The target was a SAM-dependent methyltransferase from Acidithiobacillus ferrivorans, possibly a single domain of it: MCKKLRLQPGERFIDIGAGWGGLLLWAAEHYGVHATGITLSQNQYTYVNQIIERKGLQSRVQMLLQDYRDIDESQPYDKVASVGMCEHVGRPNLPIYFAKIYRLLKPGGLVLNHGITAGGVG

The starting binder was a nanobody (VHH), numbered here sequentially rather than by an antibody scheme: QVQLVESGGGSVQAGGSLRLSCAASGQTSRIKSYGWFRQAPGKEREGVAALITSSGSTYYADSVKGRFTVSLDNAKNTVYLQMNSLKPEDTALYYCAAMLIIDETADSEVLRLYWGQGTQVTVSA

Structure prediction before any mutation:
Amino acid sequence: MCKKLRLQPGERFIDIGAGWGGLLLWAAEHYGVHATGITLSQNQYTYVNQIIERKGLQSRVQMLLQDYRDIDESQPYDKVASVGMCEHVGRPNLPIYFAKIYRLLKPGGLVLNHGITAGGVG
Amino acid sequence: QVQLVESGGGSVQAGGSLRLSCAASGQTSRIKSYGWFRQAPGKEREGVAALITSSGSTYYADSVKGRFTVSLDNAKNTVYLQMNSLKPEDTALYYCAAMLIIDETADSEVLRLYWGQGTQVTVSA
């Protein structure tokens, strides 16, 4: 997944629906990006932040307990991952979700859309 | 790569109509979706309408539902935004956007975002 996004050191990366932090931590550790993950799960938030602290990654990685609607748009991202979010947000909310991704992403930026059944966010 | 060129903007009185066009060129067969966005001075760029090319499904912001219609002419690779019953609050710079599939597998896709340069719409009272 990180290779498909063409991640480069120093880029800003966001993982919407970061889950248990697999992609988030891998991107930060192996690609040198500034990575933000978001989740609505208190358990995932707590677990991933414990790993971030244990690995000393606080300067490059953050995990936030946050709804995607509330993501700060003041500094856009080079790369966006959207893992399983189409199934999560539901069809009536897809336009709001797509519009948010468009606003978060720099011109020419890349989105990785990953789903269980393929076809993802379009 | 794609290029997107908007046209059809202009000035109109409230209650009037305009049709915006967005001509796509380049790798147009790889476009997954088109979007129309707008930005008024001092405001965030907001989504107005979207169209998924494979299904023809369309989506609209609540503020424009029933007044605006997005459509696609595949033969011309041109997406349109028909704007009826225009209001002064519709005044904005309107942008066409496209998500282009640059890589895909059975369970994932990578998309690249492209924007046009925008066309101005001004609605006077």
């Amino acid at each position: 997944m990180c290779k498909k996004l063409r991640l480069q050191p120093g880029e800003r990366f966001i993982d919407i629906g970061a889950g248990w932090g697999g992609l988030l931590l891998w991107a930060a550790e192996h690609y040198g990006v500034h990575a933000t993950g978001i989740t609505l799960s208190q358990n995932q938030y707590t677990y991933v932040n414990q790993i971030i602290e244990r690995k000393g990654l606080q300067s490059r990685v953050q995990m936030l307990l946050q709804d995607y609607r509330d993501i700060d748009e003041s500094q856009p991202y080079d790369k966006v991952a959207s893992v399983g979010m189409c199934e999560h947000v539901g069809r009536p909310n897809l336009p709001i979700y797509f519009a948010k991704i468009y606003r978060l992403l720099k011109p020419g930026g890349l989105v990785l859309n990953h789903g269980i059944t393929a076809g993802g966010v379009g | 790569q794609v290029q997107l060129v908007e046209s059809g903007g202009g000035s109109v009185q409230a209650g009037g109509s305009l049709r915006l066009s967005c001509a796509a060129s380049g790798q147009t067969s790889r476009i997954k979706s088109y979007g129309w966005f707008r930005q008024a001075p001092g405001k965030e760029r907001e989504g107005v309408a979207a169209l998924i090319t494979s299904s023809g499904s369309t989506y609209y912001a609540d503020s424009v539902k029933g007044r605006f219609t997005v459509s696609l002419d595949n033969a011309k690779n041109t997406v349109y935004l028909q704007m009826n019953s225009l209001k002064p609050e519709d005044t904005a710079l309107y942008y066409c956007a496209a998500m282009l599939i640059i890589d895909e597998t059975a369970d994932s896709e990578v998309l690249r975002l492209y924007w046009g340069q925008g066309t101005q719409v001004t609605v006077s009272a």

The site combined a helix and a strand edge. The target's helix presented Pro95, Ala99 and Tyr102 to nonpolar binder side chains, while the binder's CDR3 made backbone hydrogen bonds along target residues Gly108 to Gly115. All structures and binding effects described here are computed, and experiments would be needed to confirm them.

The first trial put leucine in place of the binder's Ile52, and predicted binding stayed about the same. This CDR2 isoleucine had rested against the target's Gly122, whereas leucine found no lasting partner. That contact apparently counted for little, and the starting design was kept.

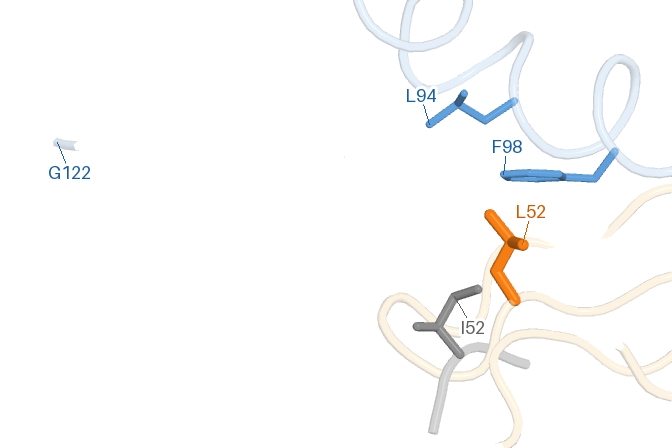
Leucine in place of Ile52, with the old side chain gray, the new one orange, and target residues Leu94, Phe98 and Gly122 blue. These views use one predicted model apiece and draw its polar contacts as dashes; the discussion ignores those that don't recur across predictions.

Asparagine in place of Lys32, in CDR1, also left predicted binding essentially unchanged. Lysine had lain against the target's Val121 and Gly122, and asparagine held on to neither, again suggesting that these contacts contributed little. Lysine stayed.

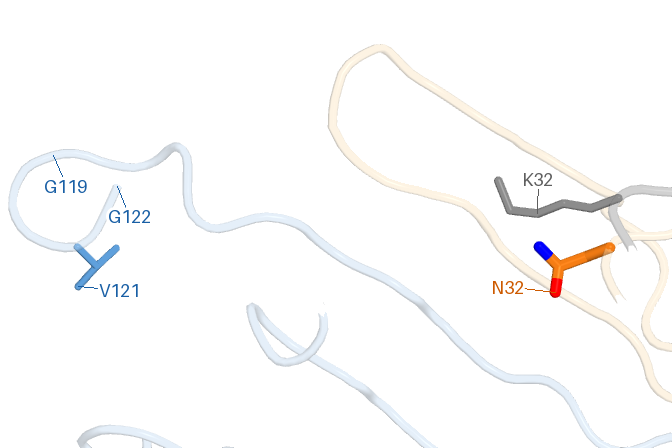
Asparagine in place of Lys32, near target residues Gly119, Val121 and Gly122.

Lysine in place of Tyr59, together with arginine in place of Leu113, was predicted to weaken binding. The tyrosine had covered the target's Pro95, and the leucine its Tyr102 and Leu105. The variant could not be placed reliably on the target and was dropped. Charged groups may have suited these nonpolar patches poorly, though neither mutation was tested alone.

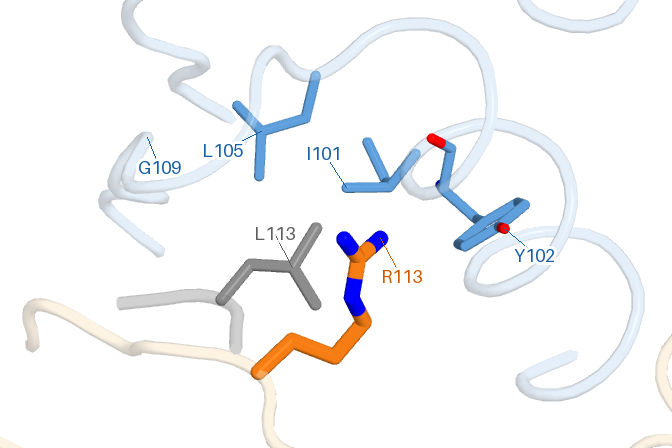
Arginine in place of Leu113, beside target residues Tyr102, Leu105 and Gly109.

With tyrosine in place of Thr105 and alanine in place of Leu113, the modelled interface was about as good as before. Tyrosine leaned on the target's Lys4 where threonine had hydrogen-bonded to it. Alanine still touched the target's Tyr102 but lost Leu105 and the backbone bonds to Gly108 and Gly109. New helix contacts from the binder's Arg45 and Tyr59 may have compensated. Neither mutation was kept.

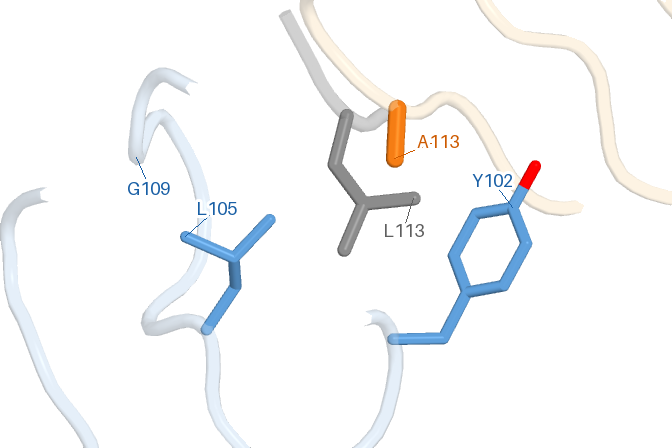
Alanine in place of Leu113, with target residues Tyr102, Leu105 and Gly109.

A CDR3 trial combined glycine in place of Ile102, aspartate in place of Ser108 and alanine in place of Val110, and was predicted to impair binding severely. The isoleucine and valine had both contacted the target's Leu110, while the serine had hydrogen-bonded to its Lys4. No dependable binding geometry emerged. Stripping away hydrophobic cover is a plausible cause, but the three effects could not be separated.

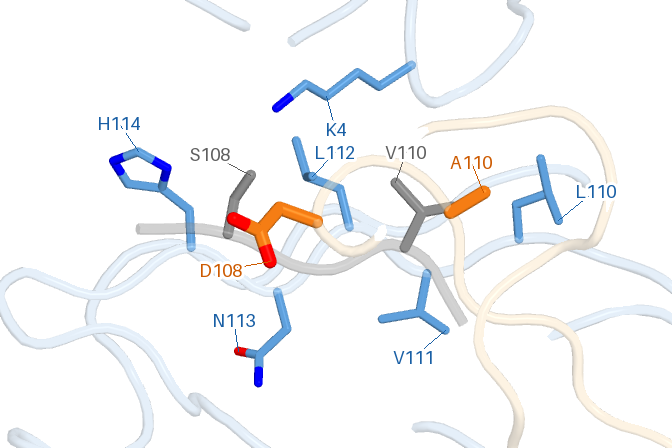
Alanine in place of Val110 and aspartate in place of Ser108, overlaid on the earlier design's pose near target residues Lys4, Leu110 and His114.

Asparagine in place of Tyr34 and leucine in place of Met99 improved the modelled interface. The tyrosine had made no consistent contact, and the methionine had met only the target's Tyr102. Both new residues hydrogen-bonded to Tyr102 through their backbones, and leucine also reached the target's Phe98, as did the binder's Lys32. The pair seemed to fit more closely around these aromatic rings, and this became the best design so far.

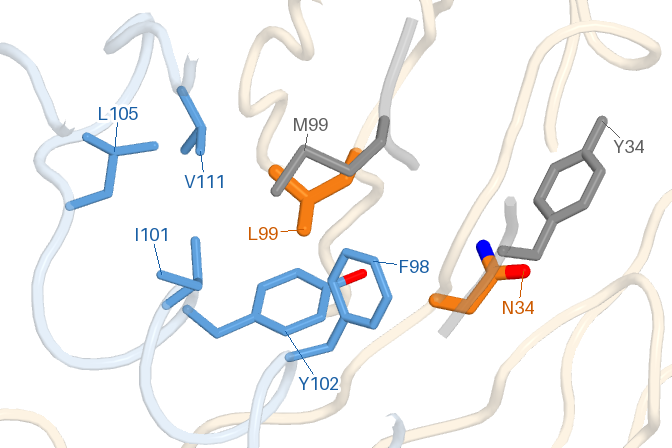
Leucine in place of Met99 and asparagine in place of Tyr34, with target residues Phe98, Tyr102 and Leu105.

Tyrosine in place of the binder's Leu111 was predicted to weaken binding. Leucine had bridged the target's Phe98 and Val111. Tyrosine preserved the backbone bond and packing with Val111 but exchanged Phe98 for the target's Asn113, and the binder's Glu109 lost its side-chain hold on that asparagine. The larger ring may have displaced a useful neighbour, and leucine was retained.

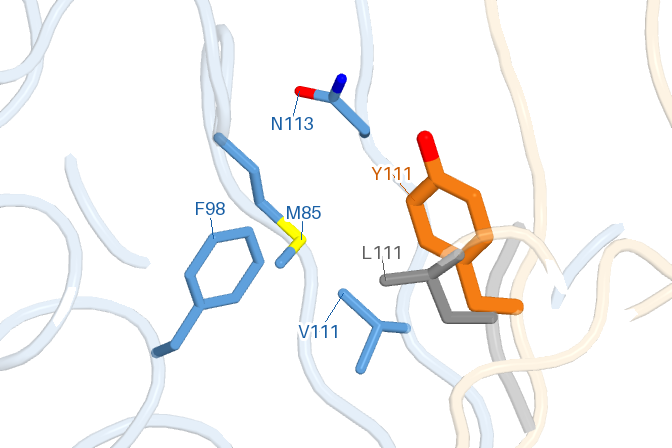
Tyrosine in place of Leu111, among target residues Phe98, Val111 and Asn113.

With aspartate in place of Glu109, also in CDR3, the modelled interface deteriorated. The backbone bond to the target's Asn113 survived, but the side-chain hydrogen bond and packing did not. Since aspartate has the same charge and one methylene less, reach was probably what mattered.

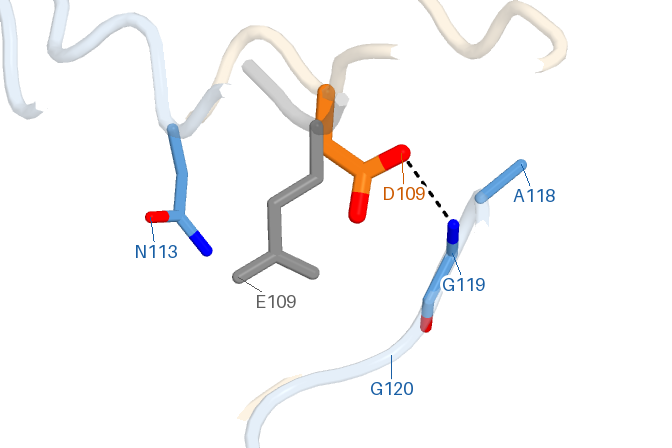
Aspartate in place of Glu109, near target residues Asn113, Ala118 and Gly119.

Tyrosine in place of Ile52 was predicted to impair binding. By now the isoleucine sat against the target's Pro95 and Phe98. Tyrosine kept both and added a hydrogen bond to the backbone of the target's Leu94, yet the binder's Ser33 and Asn34 lost contacts with the target's Tyr102. The extra bulk may have shifted CDR1 at a cost the new bond could not repay.

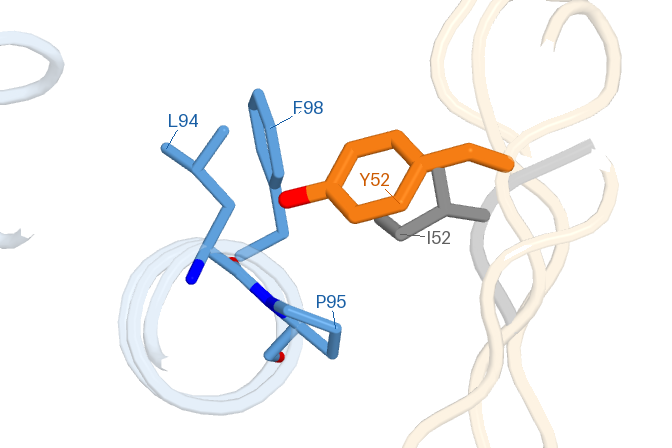
Tyrosine in place of Ile52, beside target residues Leu94, Pro95 and Phe98.

The next trial combined tryptophan in place of Gly35, valine in place of Ser55 and threonine in place of Asp107, and was predicted to strengthen binding. In CDR1, glycine had offered only a backbone bond to the target's Tyr102. Tryptophan spread over the target's Pro95, Ala99 and Tyr102 and hydrogen-bonded to the Pro95 backbone. Valine merely grazed the target, and threonine kept the backbone bond to its Gly115. Better coverage of the helix is a likely, though unisolated, explanation. All three mutations were carried forward.

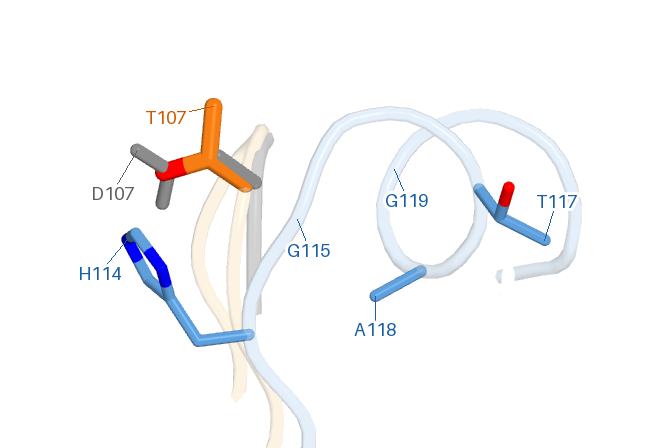
Threonine in place of Asp107, with target residues His114, Gly115 and Thr117.

Tyrosine in place of Ser108 made the modelled interface deteriorate. Serine had touched the target's His114, and tyrosine added its Leu112. Over at the helix, however, the binder's Trp35 lost its hydrogen bond to the target's Pro95, and the binder's Ser33 its backbone bond to the target's Tyr102. Accommodating the ring perhaps tilted the binder, and serine stayed.

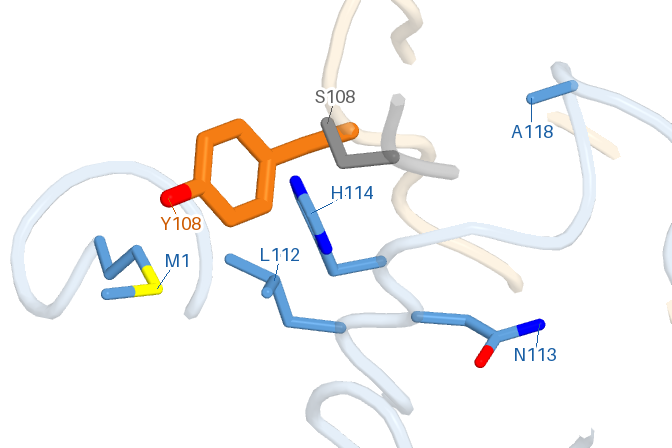
Tyrosine in place of Ser108, near target residues Leu112, Asn113 and His114.

Tyrosine in place of Thr107 with glutamate in place of Leu111 was predicted to weaken binding greatly. Both positions kept their backbone bonds, but glutamate traded packing against the target's Val111 for a hydrogen bond to its Asn113. The binder's Ser33 also lost its bonds to the target's Tyr102. Burying a carboxylate in a nonpolar spot could account for this, although the tyrosine may have contributed.

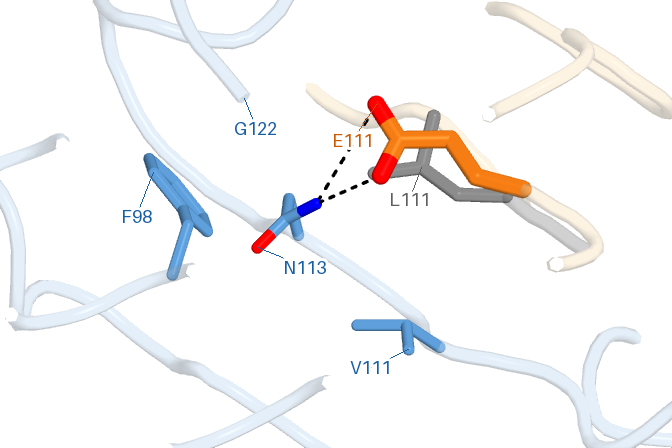
Glutamate in place of Leu111, among target residues Phe98, Val111 and Asn113.

Methionine in place of Ala98, with aspartate in place of Thr107, was predicted to improve binding. Like alanine, methionine only brushed the target's Tyr102. The restored aspartate kept the backbone bond to the target's Gly115 and added packing against its His114. That was the only visible gain, but the trial did not establish which mutation helped. Both entered the best design so far.

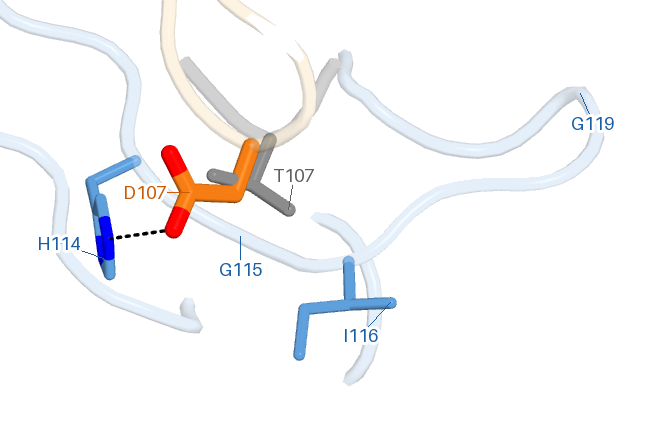
Aspartate in place of Thr107, beside target residues His114, Gly115 and Ile116.

With isoleucine in place of both Leu99 and Leu111, and serine in place of Leu113, the modelled interface deteriorated sharply. Between them, these CDR3 leucines had covered the target's Phe98, Tyr102, Leu105 and Val111, and the variant had no trustworthy placement. Altered branching and lost hydrophobic surface may have acted together. The leucines were kept.

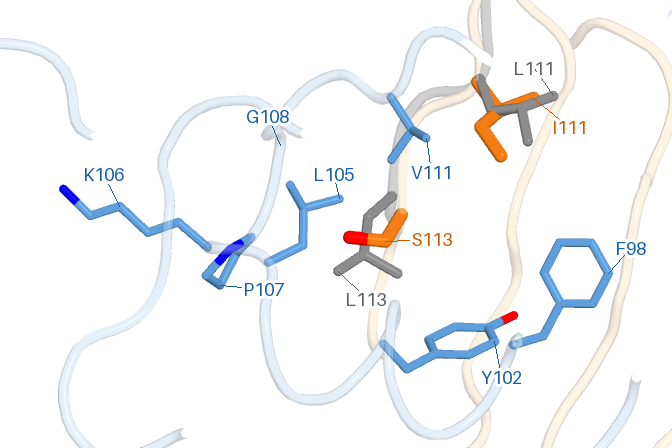
Serine in place of Leu113 and isoleucine in place of Leu111, with target residues Phe98, Tyr102, Leu105 and Val111.

Valine in place of Trp35 was predicted to strengthen binding. It gave up tryptophan's contacts with the target's Pro95 but kept Ala99 and Tyr102, and the binder's Lys32 regained the target's Phe98. A compact hydrophobic side chain may have filled this space with less crowding. This variant became the best design so far.

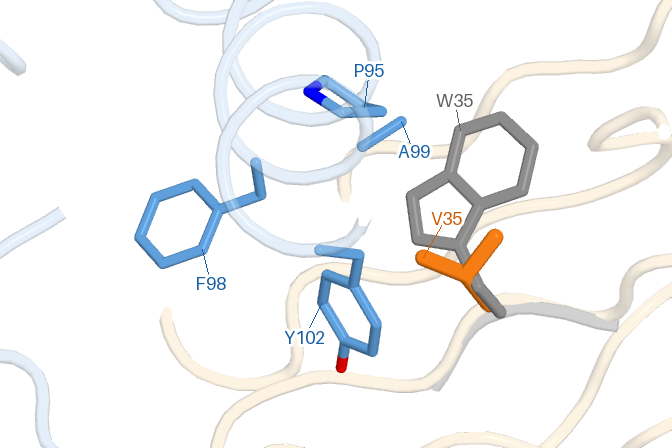
Valine in place of Trp35, facing target residues Pro95, Phe98, Ala99 and Tyr102.

Aspartate in place of Ser57 and leucine in place of Ala106 were together predicted to impair binding. The CDR2 serine had hydrogen-bonded to the backbone of the target's Arg91 and touched its Pro95. Aspartate replaced both contacts with a salt bridge to Arg91, while binder position 106 remained marginal to the interface. The salt bridge may not have repaid those losses, although an effect of the leucine could not be excluded.

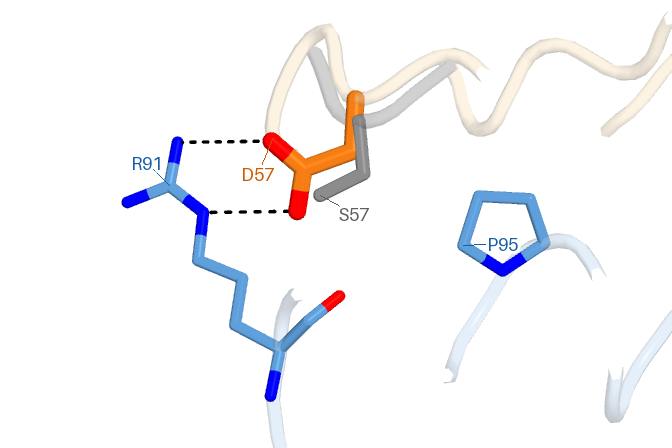
Aspartate in place of Ser57, near target residues Arg91 and Pro95.

Tyrosine in place of Asn34, aspartate in place of Ser108 and tyrosine in place of Leu111 were predicted to weaken binding. Binder position 34 hardly met the target either way. Aspartate gained a salt bridge to the target's Lys4 and a hydrogen bond to its His114. The binder's Tyr111 bonded to the target's Asn113, while the binder's Glu109 again lost its side-chain contacts there. This echo of the earlier single mutation suggested competition for that asparagine.

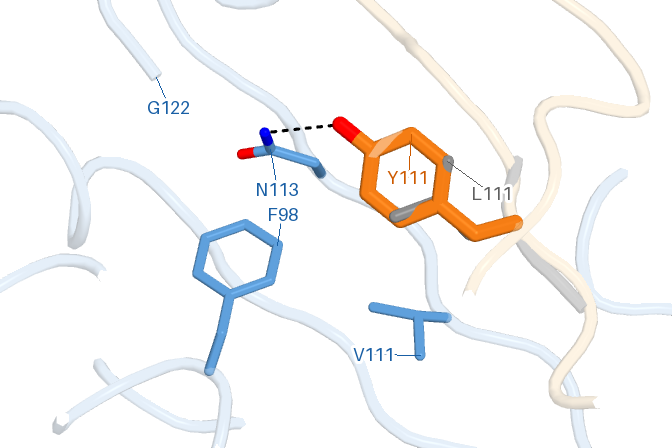
Tyrosine in place of Leu111, with target residues Phe98, Val111, Asn113 and Gly122.

The best design overall came from the trial that put valine at position 35, and it was predicted to bind far better than the start. It carried asparagine in place of Tyr34, valine in place of both Gly35 and Ser55, methionine in place of Ala98 and leucine in place of Met99.

Its sequence was: QVQLVESGGGSVQAGGSLRLSCAASGQTSRIKSNVWFRQAPGKEREGVAALITSVGSTYYADSVKGRFTVSLDNAKNTVYLQMNSLKPEDTALYYCAMLLIIDETADSEVLRLYWGQGTQVTVSA

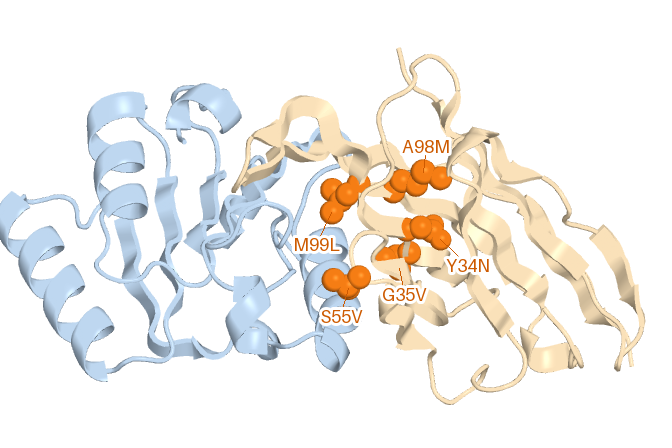
The whole final complex, with the target pale blue, the binder pale orange and side chains that differ from the start as orange spheres.

Taken together, the predictions favored a binder that covered the target's helix around Pro95, Phe98 and Tyr102 with moderately sized aliphatic side chains: valine at binder position 35, isoleucine at 52 and leucine at 99, the last introduced alongside asparagine at 34. Along the target's strand, they favored CDR3 backbone pairing, with leucine at binder position 111 and a glutamate at 109 long enough to reach the target's Asn113. Combined mutations gave weaker support for keeping the binder's Val110 and Leu113 nonpolar, with serine at 57 and aspartate at 107.

The predictions disfavored tyrosine at binder positions 52, 108 and 111, a shorter acid at 109, and combinations that put charge on nonpolar patches or trimmed several hydrophobic CDR3 side chains at once. An added hydrogen bond or salt bridge often brought no predicted benefit when existing contacts were lost with it.